A tryptophan lies in a loop on the surface of superoxide dismutase, among aromatic, aliphatic and charged neighbours. That patch is our target, and a helical minibinder of 69 residues is set against it. Every structure and outcome here is computed, so each is plausible but untested by measurement.

Target: MSPSKTSNKSNIDSYKAREFNLSGLTGISDETLEMHFKLYEGYVKETNNLTEKISEFIKDAKVDQEEMPAYSELTRRLGFEYNGMVLHEYYFDNLKSGGGPGDPGKTAQFAKAAESSFGSYEIWKADFVSVGKMRGVGWAVCNQNPVNGRISNHWITLHETGNIAGFDPILVMDVWEHAYLLDYKPAERPKYIEAFFANIDWTTVEKRLRKGKGASGA

Starting binder: MSYFDIVKEFLLDILEAVKGYIDYEKALETLEKFTDFELQQAKEEAYELMDSDNPNKAFAEAFEERFMQ

Predicted complex (target, then binder):
């Protein structure tokens, strides 16, 4: 019994792919969802592979100058693949099988946050939709500032550039071509965005909002 | 035509454009063996490098290091 635990270097606790029970969305096909789940599983697997490679790389507690470029690239890729994994989890979690209401409702905390931060839900939505139409590939994300509770919309290029350290993702929309190209032509990204809104799970979005204290302390 | 067929055609066009910087026949053999996720990874590499000073050379070098080892 016993010493085998100290020799279990090959038994790395790893991220596990989550299962999402999404089907029958409005304007987002089940074929797209099935392909998208498999891509997500790829990010989970690659995050684990990189974690393991980095662990082996640094096992003797040093990186030579000659090794530093390779080590640095593994570390950068880890962040990229980790974000690919997590952003997809947020994205799938804020969608609902069978569709959902088209808006959060006027009495919802999100509607009040949009009113406080943007003047109205409709102004917030126009801004978010405009972010989602930006040239390039990546993500449109509504974040909440943990210091003051204000929400704001941000573009994330690819999977990594544009997230704000310490801000909470509240609503996440994938705008990579893999999210819509089976269902819509490239010029039809606005139609995909309409479909995204038709499938938002506003209950999940509400749960992501901080209650009673936006700041844990700057 | 599947989404990944479209991605593969995109990558074939890029490999043609960078053939002076890469072992082209080996790169084609490598691409032919790609899984769907590897196709995605290579597309992501191309997008990451399009703003570099020499995108073609940068992509060729990254493709060799990441996928042709």
């Amino acid at each position: 019994m016993s010493p085998s635990k100290t020799s279990n270097k090959s038994n790395i606790d790893s991220y596990k792919a989550r299962e999402f029970n999404l089907s029958g969305l409005t304007g987002i096909s089940d074929e797209t969802l099935e392909m998208h789940f498999k891509l997500y599983e790829g990010y989970v697997k690659e995050t684990n592979n990189l974690t393991e490679k980095i662990s082996e790389f640094i096992k003797d507690a040093k990186v030579d100058q000659e090794e530093m470029p390779a080590y640095s690239e593994l570390t950068r890729r880890l962040g990229f693949e980790y974000n690919g994994m997590v952003l997809h989890e947020y994205y799938f979690d804020n969608l609902k099988s069978g569709g959902g209401p088209g808006d959060p409702g006027k009495t919802a905390q999100f509607a009040k946050a949009a009113e406080s931060s943007f003047g109205s839900y409709e102004i917030w939505k126009a801004d978010f939709v405009s972010v989602g139409k930006m040239r390039g590939v990546g993500w449109a994300v509504c974040n909440q500032n943990p210091v003051n509770g204000r929400i704001s919309n941000h573009w994330i290029t690819l999977h990594e550039t544009g997230n704000i350290a310490g801000f909470d993702p509240i609503l996440v929309m994938d705008v990579w071509e893999h999210a819509y190209l089976l269902d819509y032509k490239p010029a039809e990204r606005p139609k995909y965005i309409e479909a995204f809104f038709a499938n938002i799970d506003w209950t999940t979005v509400e749960k992501r909002l901080r209650k009673g204290k936006g700041a844990s302390g700057a | 035509m599947s989404y990944f067929d479209i991605v593969k055609e995109f990558l074939l066009d890029i490999l043609e454009a960078v053939k002076g910087y890469i072992d082209y026949e080996k790169a084609l053999e490598t691409l032919e063996k790609f899984t769907d996720f590897e196709l995605q990874q290579a597309k992501e590499e191309a997008y990451e490098l399009m703003d570099s000073d020499n995108p073609n050379k940068a992509f060729a070098e990254a493709f060799e290091e990441r996928f042709m080892q």

The binder meets the site mainly through helices 1 and 3. Each candidate carries one replacement in the parent, meaning the best design so far.

Problem: Does Y3I raise, lower or preserve binding to the target?

Solution: It lowers predicted binding sharply, and the parent stays. In helix 1, the binder's Tyr3 nestles among the target's Met35, Glu177, His178, Leu181 and Leu182. With isoleucine, the binder cannot be placed reliably. A short, branched side chain probably cannot span the surface that the ring covers.

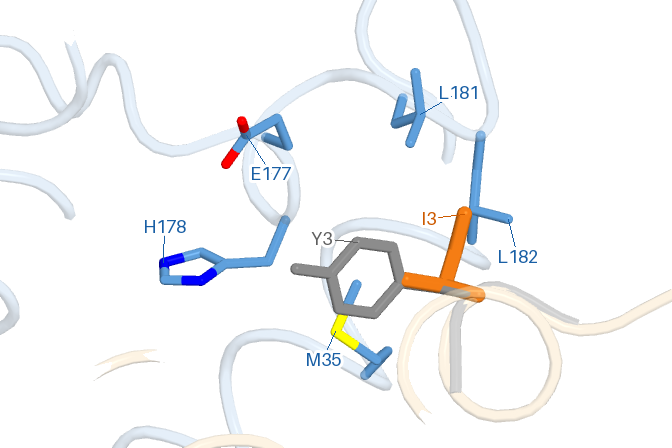
Y3I laid onto the parent's pose, with the old side chain gray, the new one orange, and target Met35, Glu177, His178, Leu181 and Leu182 blue. These views use one predicted model apiece and draw its polar contacts as dashes; a bond that most other predictions lack is treated as absent in the text.

Problem: Would you rate E48I positive, negative or null for affinity?

Solution: Positive, by prediction, and this candidate becomes the parent. The binder's Glu48, in helix 3, forms a salt bridge with target Arg76 and touches Phe80 and Leu158, but lies near the target's acidic Glu160. Isoleucine keeps only the Phe80 contact, and binder Arg66 also loses its salt bridge to target Glu81. Less repulsion and a nonpolar partner for Phe80 may outweigh these losses.

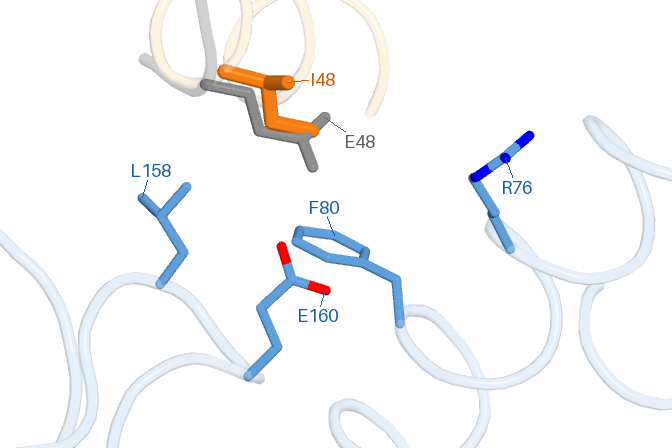
E48I with target Arg76, Phe80, Leu158 and Glu160.

Problem: How does F10R compare with the parent in affinity?

Solution: It is predicted to outperform the parent, and is carried forward. The binder's Phe10, in helix 1, has no lasting contact with the target, whereas arginine reaches target Glu177. The new salt bridge is the likely source of the gain.

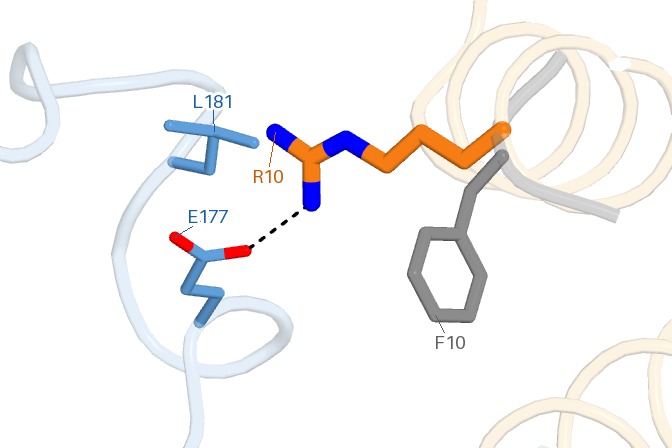
F10R with target Glu177 and Leu181.

Problem: Does R66P compromise binding relative to the parent?

Solution: Yes, modelled binding suffers severely, so arginine stays. The binder's Arg66, in helix 4, rests against target Arg77 despite their shared charge. Proline loses that contact, while binder Ile48 shifts from target Phe80 to Leu158 and binder Glu45 parts from target Glu73. Lacking a backbone amide hydrogen, proline may distort the helix and unsettle the wider interface.

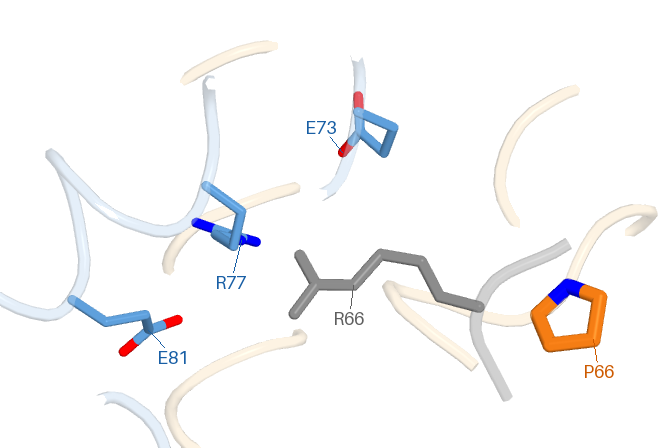
R66P with target Glu73, Arg77 and Glu81.

Problem: Is K43L harmful or helpful to the complex?

Solution: Helpful, as computed, and we have a new parent. The binder's Lys43, in helix 3, forms a salt bridge with target Glu177, while leucine makes no persistent target contact, so the contacts alone do not explain the gain. Perhaps binder Arg10 makes the lysine redundant, and leucine, a good helix former, steadies the fold.

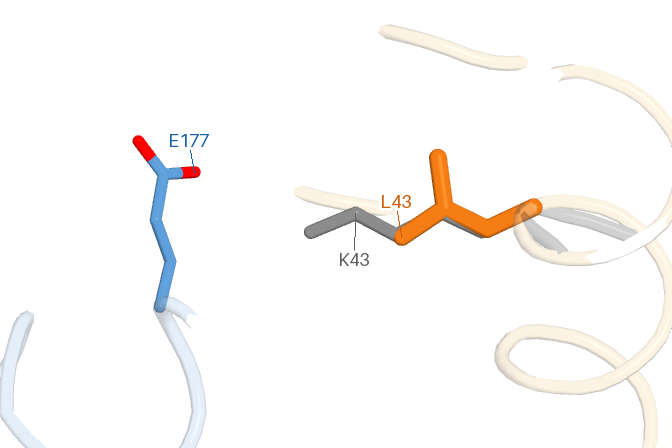
K43L with target Glu177.

Problem: Does Q40E strengthen, weaken or preserve binding?

Solution: It weakens predicted binding and is set aside. The binder's Gln40, in helix 3, touches target Leu39 and hydrogen-bonds to target Tyr43. Glutamate keeps Leu39 but bonds to target His178 instead, and binder Gln41 gains a hydrogen bond to target Glu81. These bonds may not repay the cost of bringing a charge into the interface.

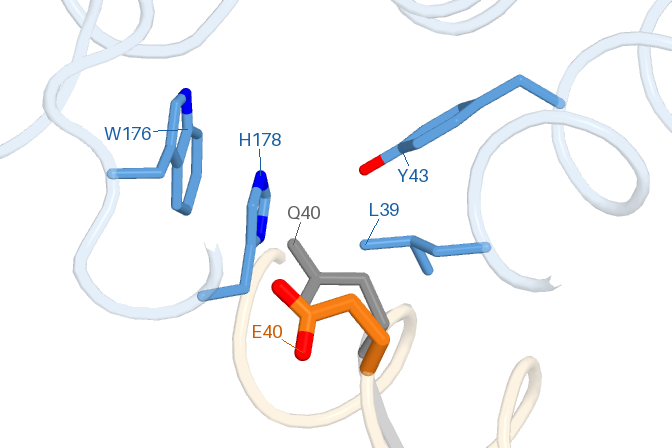
Q40E with target Leu39, Tyr43, Trp176 and His178.

Problem: Is F37Y positive, negative or null for affinity?

Solution: Negative, according to the prediction, so the parent stands. The binder's Phe37, in helix 3, lies across the target's Leu39, Gly42, Tyr43 and Glu46. Tyrosine retains all of these and adds a hydrogen bond to target Glu81, leaving no obvious reason for the decline. Stripping water from the hydroxyl might cost more than the bond returns.

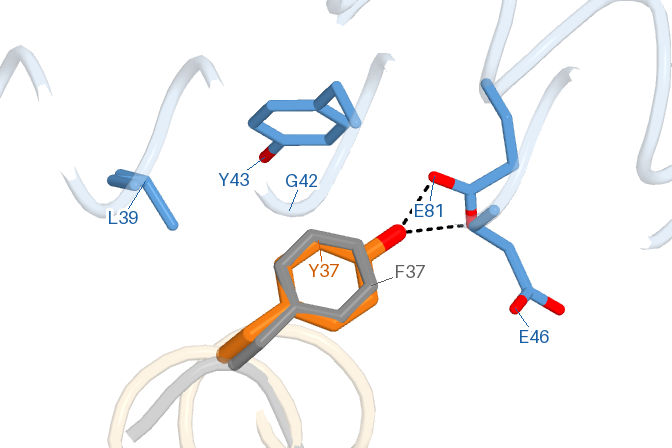
F37Y with target Leu39, Gly42, Tyr43, Glu46 and Glu81.

Problem: Where does E44I stand against the parent in affinity?

Solution: It is predicted to fall far short, and is dropped. The binder's Glu44, in helix 3, hydrogen-bonds to the target's Tyr43 and His159 and presses against its Tyr43, Phe80 and Trp176, although target Glu81 is close. Isoleucine keeps only Phe80 and Trp176. Binder Gln40 also switches its hydrogen bond from target Tyr43 to His178, and binder Arg66 stops resting on target Arg77. This aromatic pocket apparently needs a partner for its polar groups.

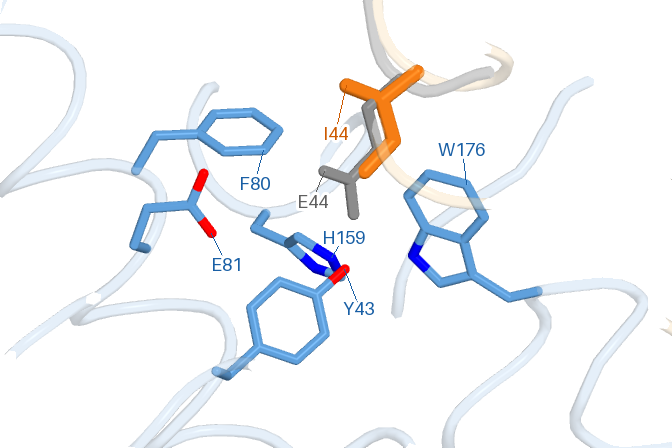
E44I with target Tyr43, Phe80, Glu81, His159 and Trp176.

Problem: Does Y3M compromise binding?

Solution: Yes, the expected loss is large, and tyrosine remains. The binder's Tyr3 spans from target Met35 to the helix bearing Glu177, His178, Leu181 and Leu182, but methionine yields no trustworthy arrangement of the complex. Since both a flexible and a branched hydrophobic residue fare badly, the ring, its hydroxyl or both seem to matter.

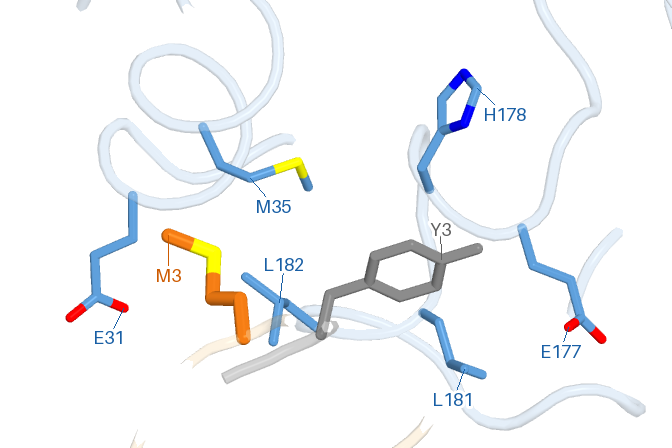
Y3M laid onto the parent's pose, with target Glu31, Met35, Glu177, His178, Leu181 and Leu182.

Problem: Does E45V harm or help the complex?

Solution: Neither; it is modelled as roughly neutral, and the parent is unchanged. The binder's Glu45, in helix 3, sits near the like charge of target Glu73, and valine has no regular target partner. The repulsion removed may be weak, perhaps because water screens it.

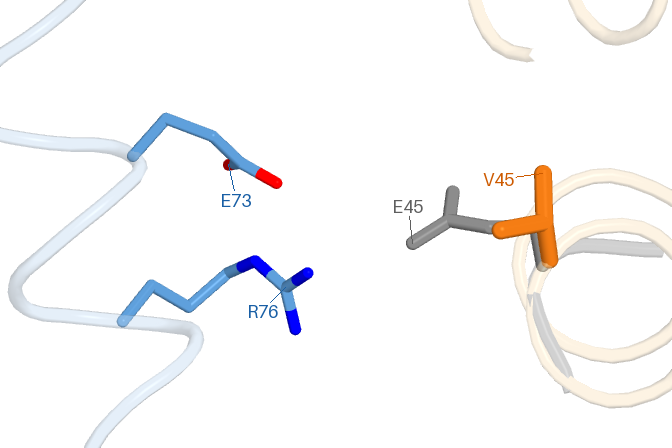
E45V with target Glu73 and Arg76.

Problem: Will Q40M raise, lower or preserve binding?

Solution: It lowers computed binding, so glutamine stays. Methionine keeps the contact with target Leu39 and adds target Trp176, but gives up the hydrogen bond to target Tyr43. Together with Q40E, this suggests that a neutral polar group suits this spot better than a charge or extra hydrophobic surface.

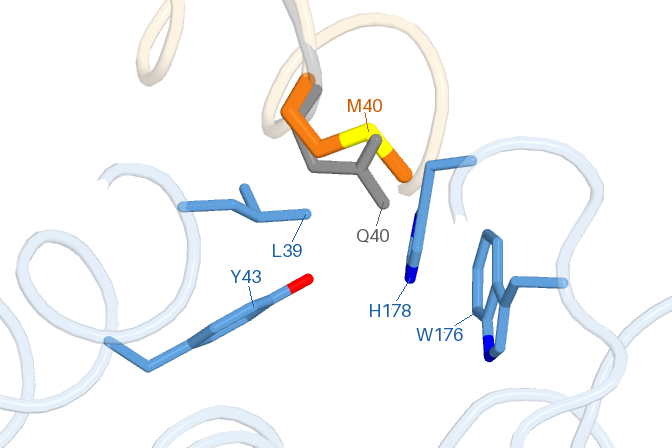
Q40M with target Leu39, Tyr43, Trp176 and His178.

Problem: How would you rate F37K for affinity: positive, negative or null?

Solution: Negative, as predicted, and it is not kept. Lysine still touches the target's Gly42 and Glu46 and forms a salt bridge with its Glu81, but loses the ring's contacts with Leu39 and Tyr43. Binder Tyr3 also leaves target Glu177, and binder Glu44 loses its hydrogen bond to target His159. As with F37Y, a polar link to Glu81 seems a poor trade for a wholly nonpolar ring.

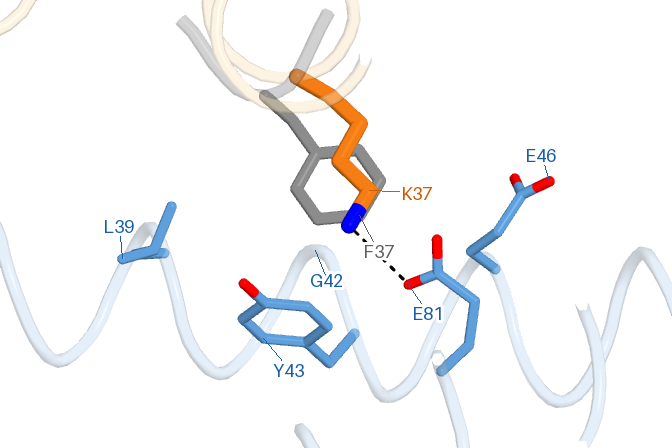
F37K with target Leu39, Gly42, Tyr43, Glu46 and Glu81.

Problem: How does the affinity of S2W compare with the parent's?

Solution: It is expected to fall short, so serine stays. The binder's Ser2, in the loop before helix 1, only grazes target Leu182, whereas tryptophan settles against it. The added contact does not account for the loss, though bulk beside binder Tyr3 may be awkward to accommodate.

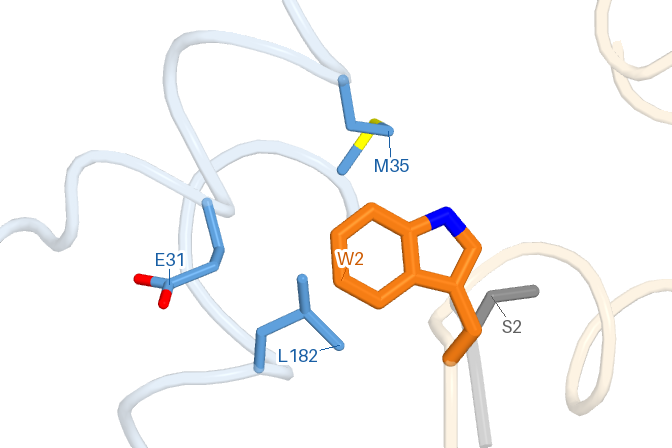
S2W with target Glu31, Met35 and Leu182.

Problem: Does Q40N compromise binding compared with the parent?

Solution: No, predicted binding is about the same, and the parent is retained. Like glutamine, asparagine touches target Leu39 and hydrogen-bonds to target Tyr43, although binder Tyr3 loses contact with target Glu177. A shorter amide apparently does the same job, consistent with a preference for neutral polarity.

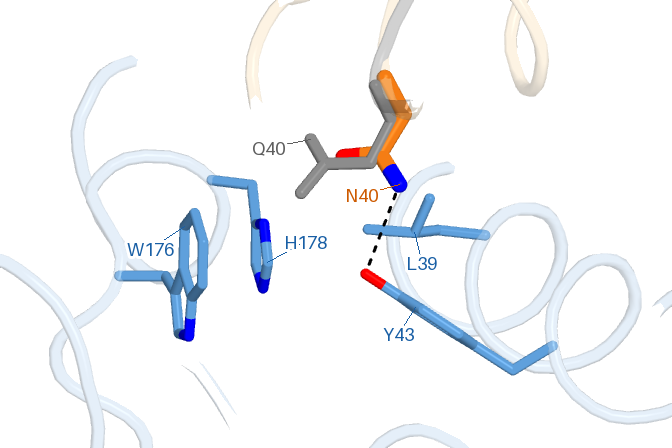
Q40N with target Leu39, Tyr43, Trp176 and His178.

Problem: Is I6V harmful or helpful to the complex?

Solution: Neither; the prediction is roughly neutral, and isoleucine stays. Either residue reaches target Leu181 from helix 1. With valine, binder Tyr3 loses target Met35 and Leu182, and binder Gln40 loses its hydrogen bond to target Tyr43. Those losses carry no evident penalty, which cautions us against resting an explanation on any single contact.

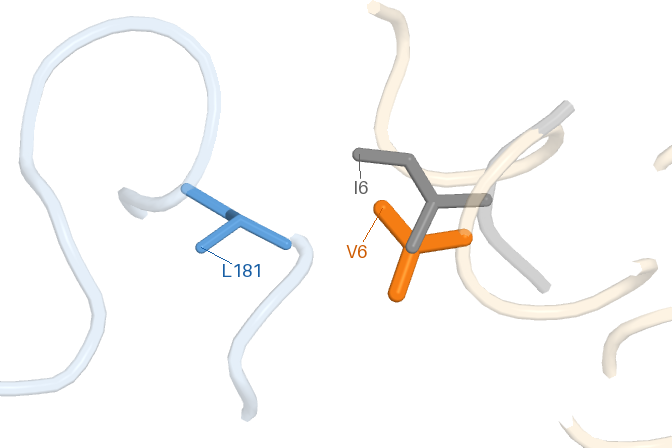
I6V with target Leu181.

The best design overall combines E48I, F10R and K43L. It is predicted to bind far better than the starting binder, with a confidently modelled interface.

Final binder: MSYFDIVKERLLDILEAVKGYIDYEKALETLEKFTDFELQQALEEAYILMDSDNPNKAFAEAFEERFMQ

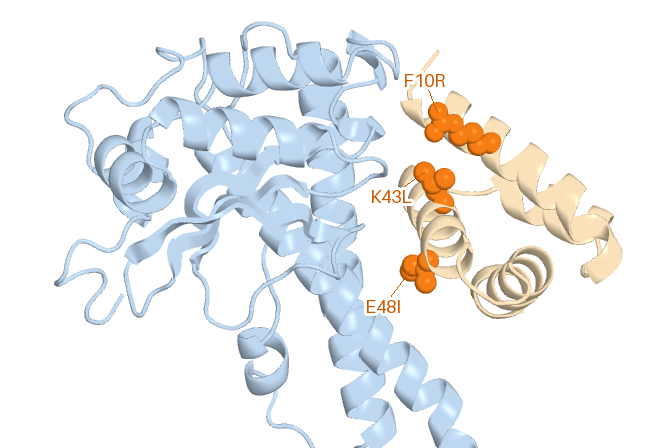
The final complex, with the target pale blue, the binder pale orange, and the side chains from F10R, K43L and E48I as orange spheres.

What, then, does this target want? The predictions favor tyrosine at binder position 3, against the target patch around Met35 and Leu181, and phenylalanine at 37, over target Leu39 and Tyr43. They favor glutamate at 44, bonding to target Tyr43 and His159, and a neutral amide at 40. The binder's Phe4 and Tyr47 add aromatic packing, though neither is tested by replacement.

Around this core, the preferred binder has arginine at 10 to pair with target Glu177, isoleucine at 48 against target Phe80 and, with Arg10 present, leucine at 43. Positions 6 and 45 tolerate valine. The predictions argue against proline at 66, tryptophan at 2, aliphatic residues at 3, polar groups at 37, a negative charge at 40, and nonpolar side chains in place of the hydrogen-bonding ones at 40 and 44.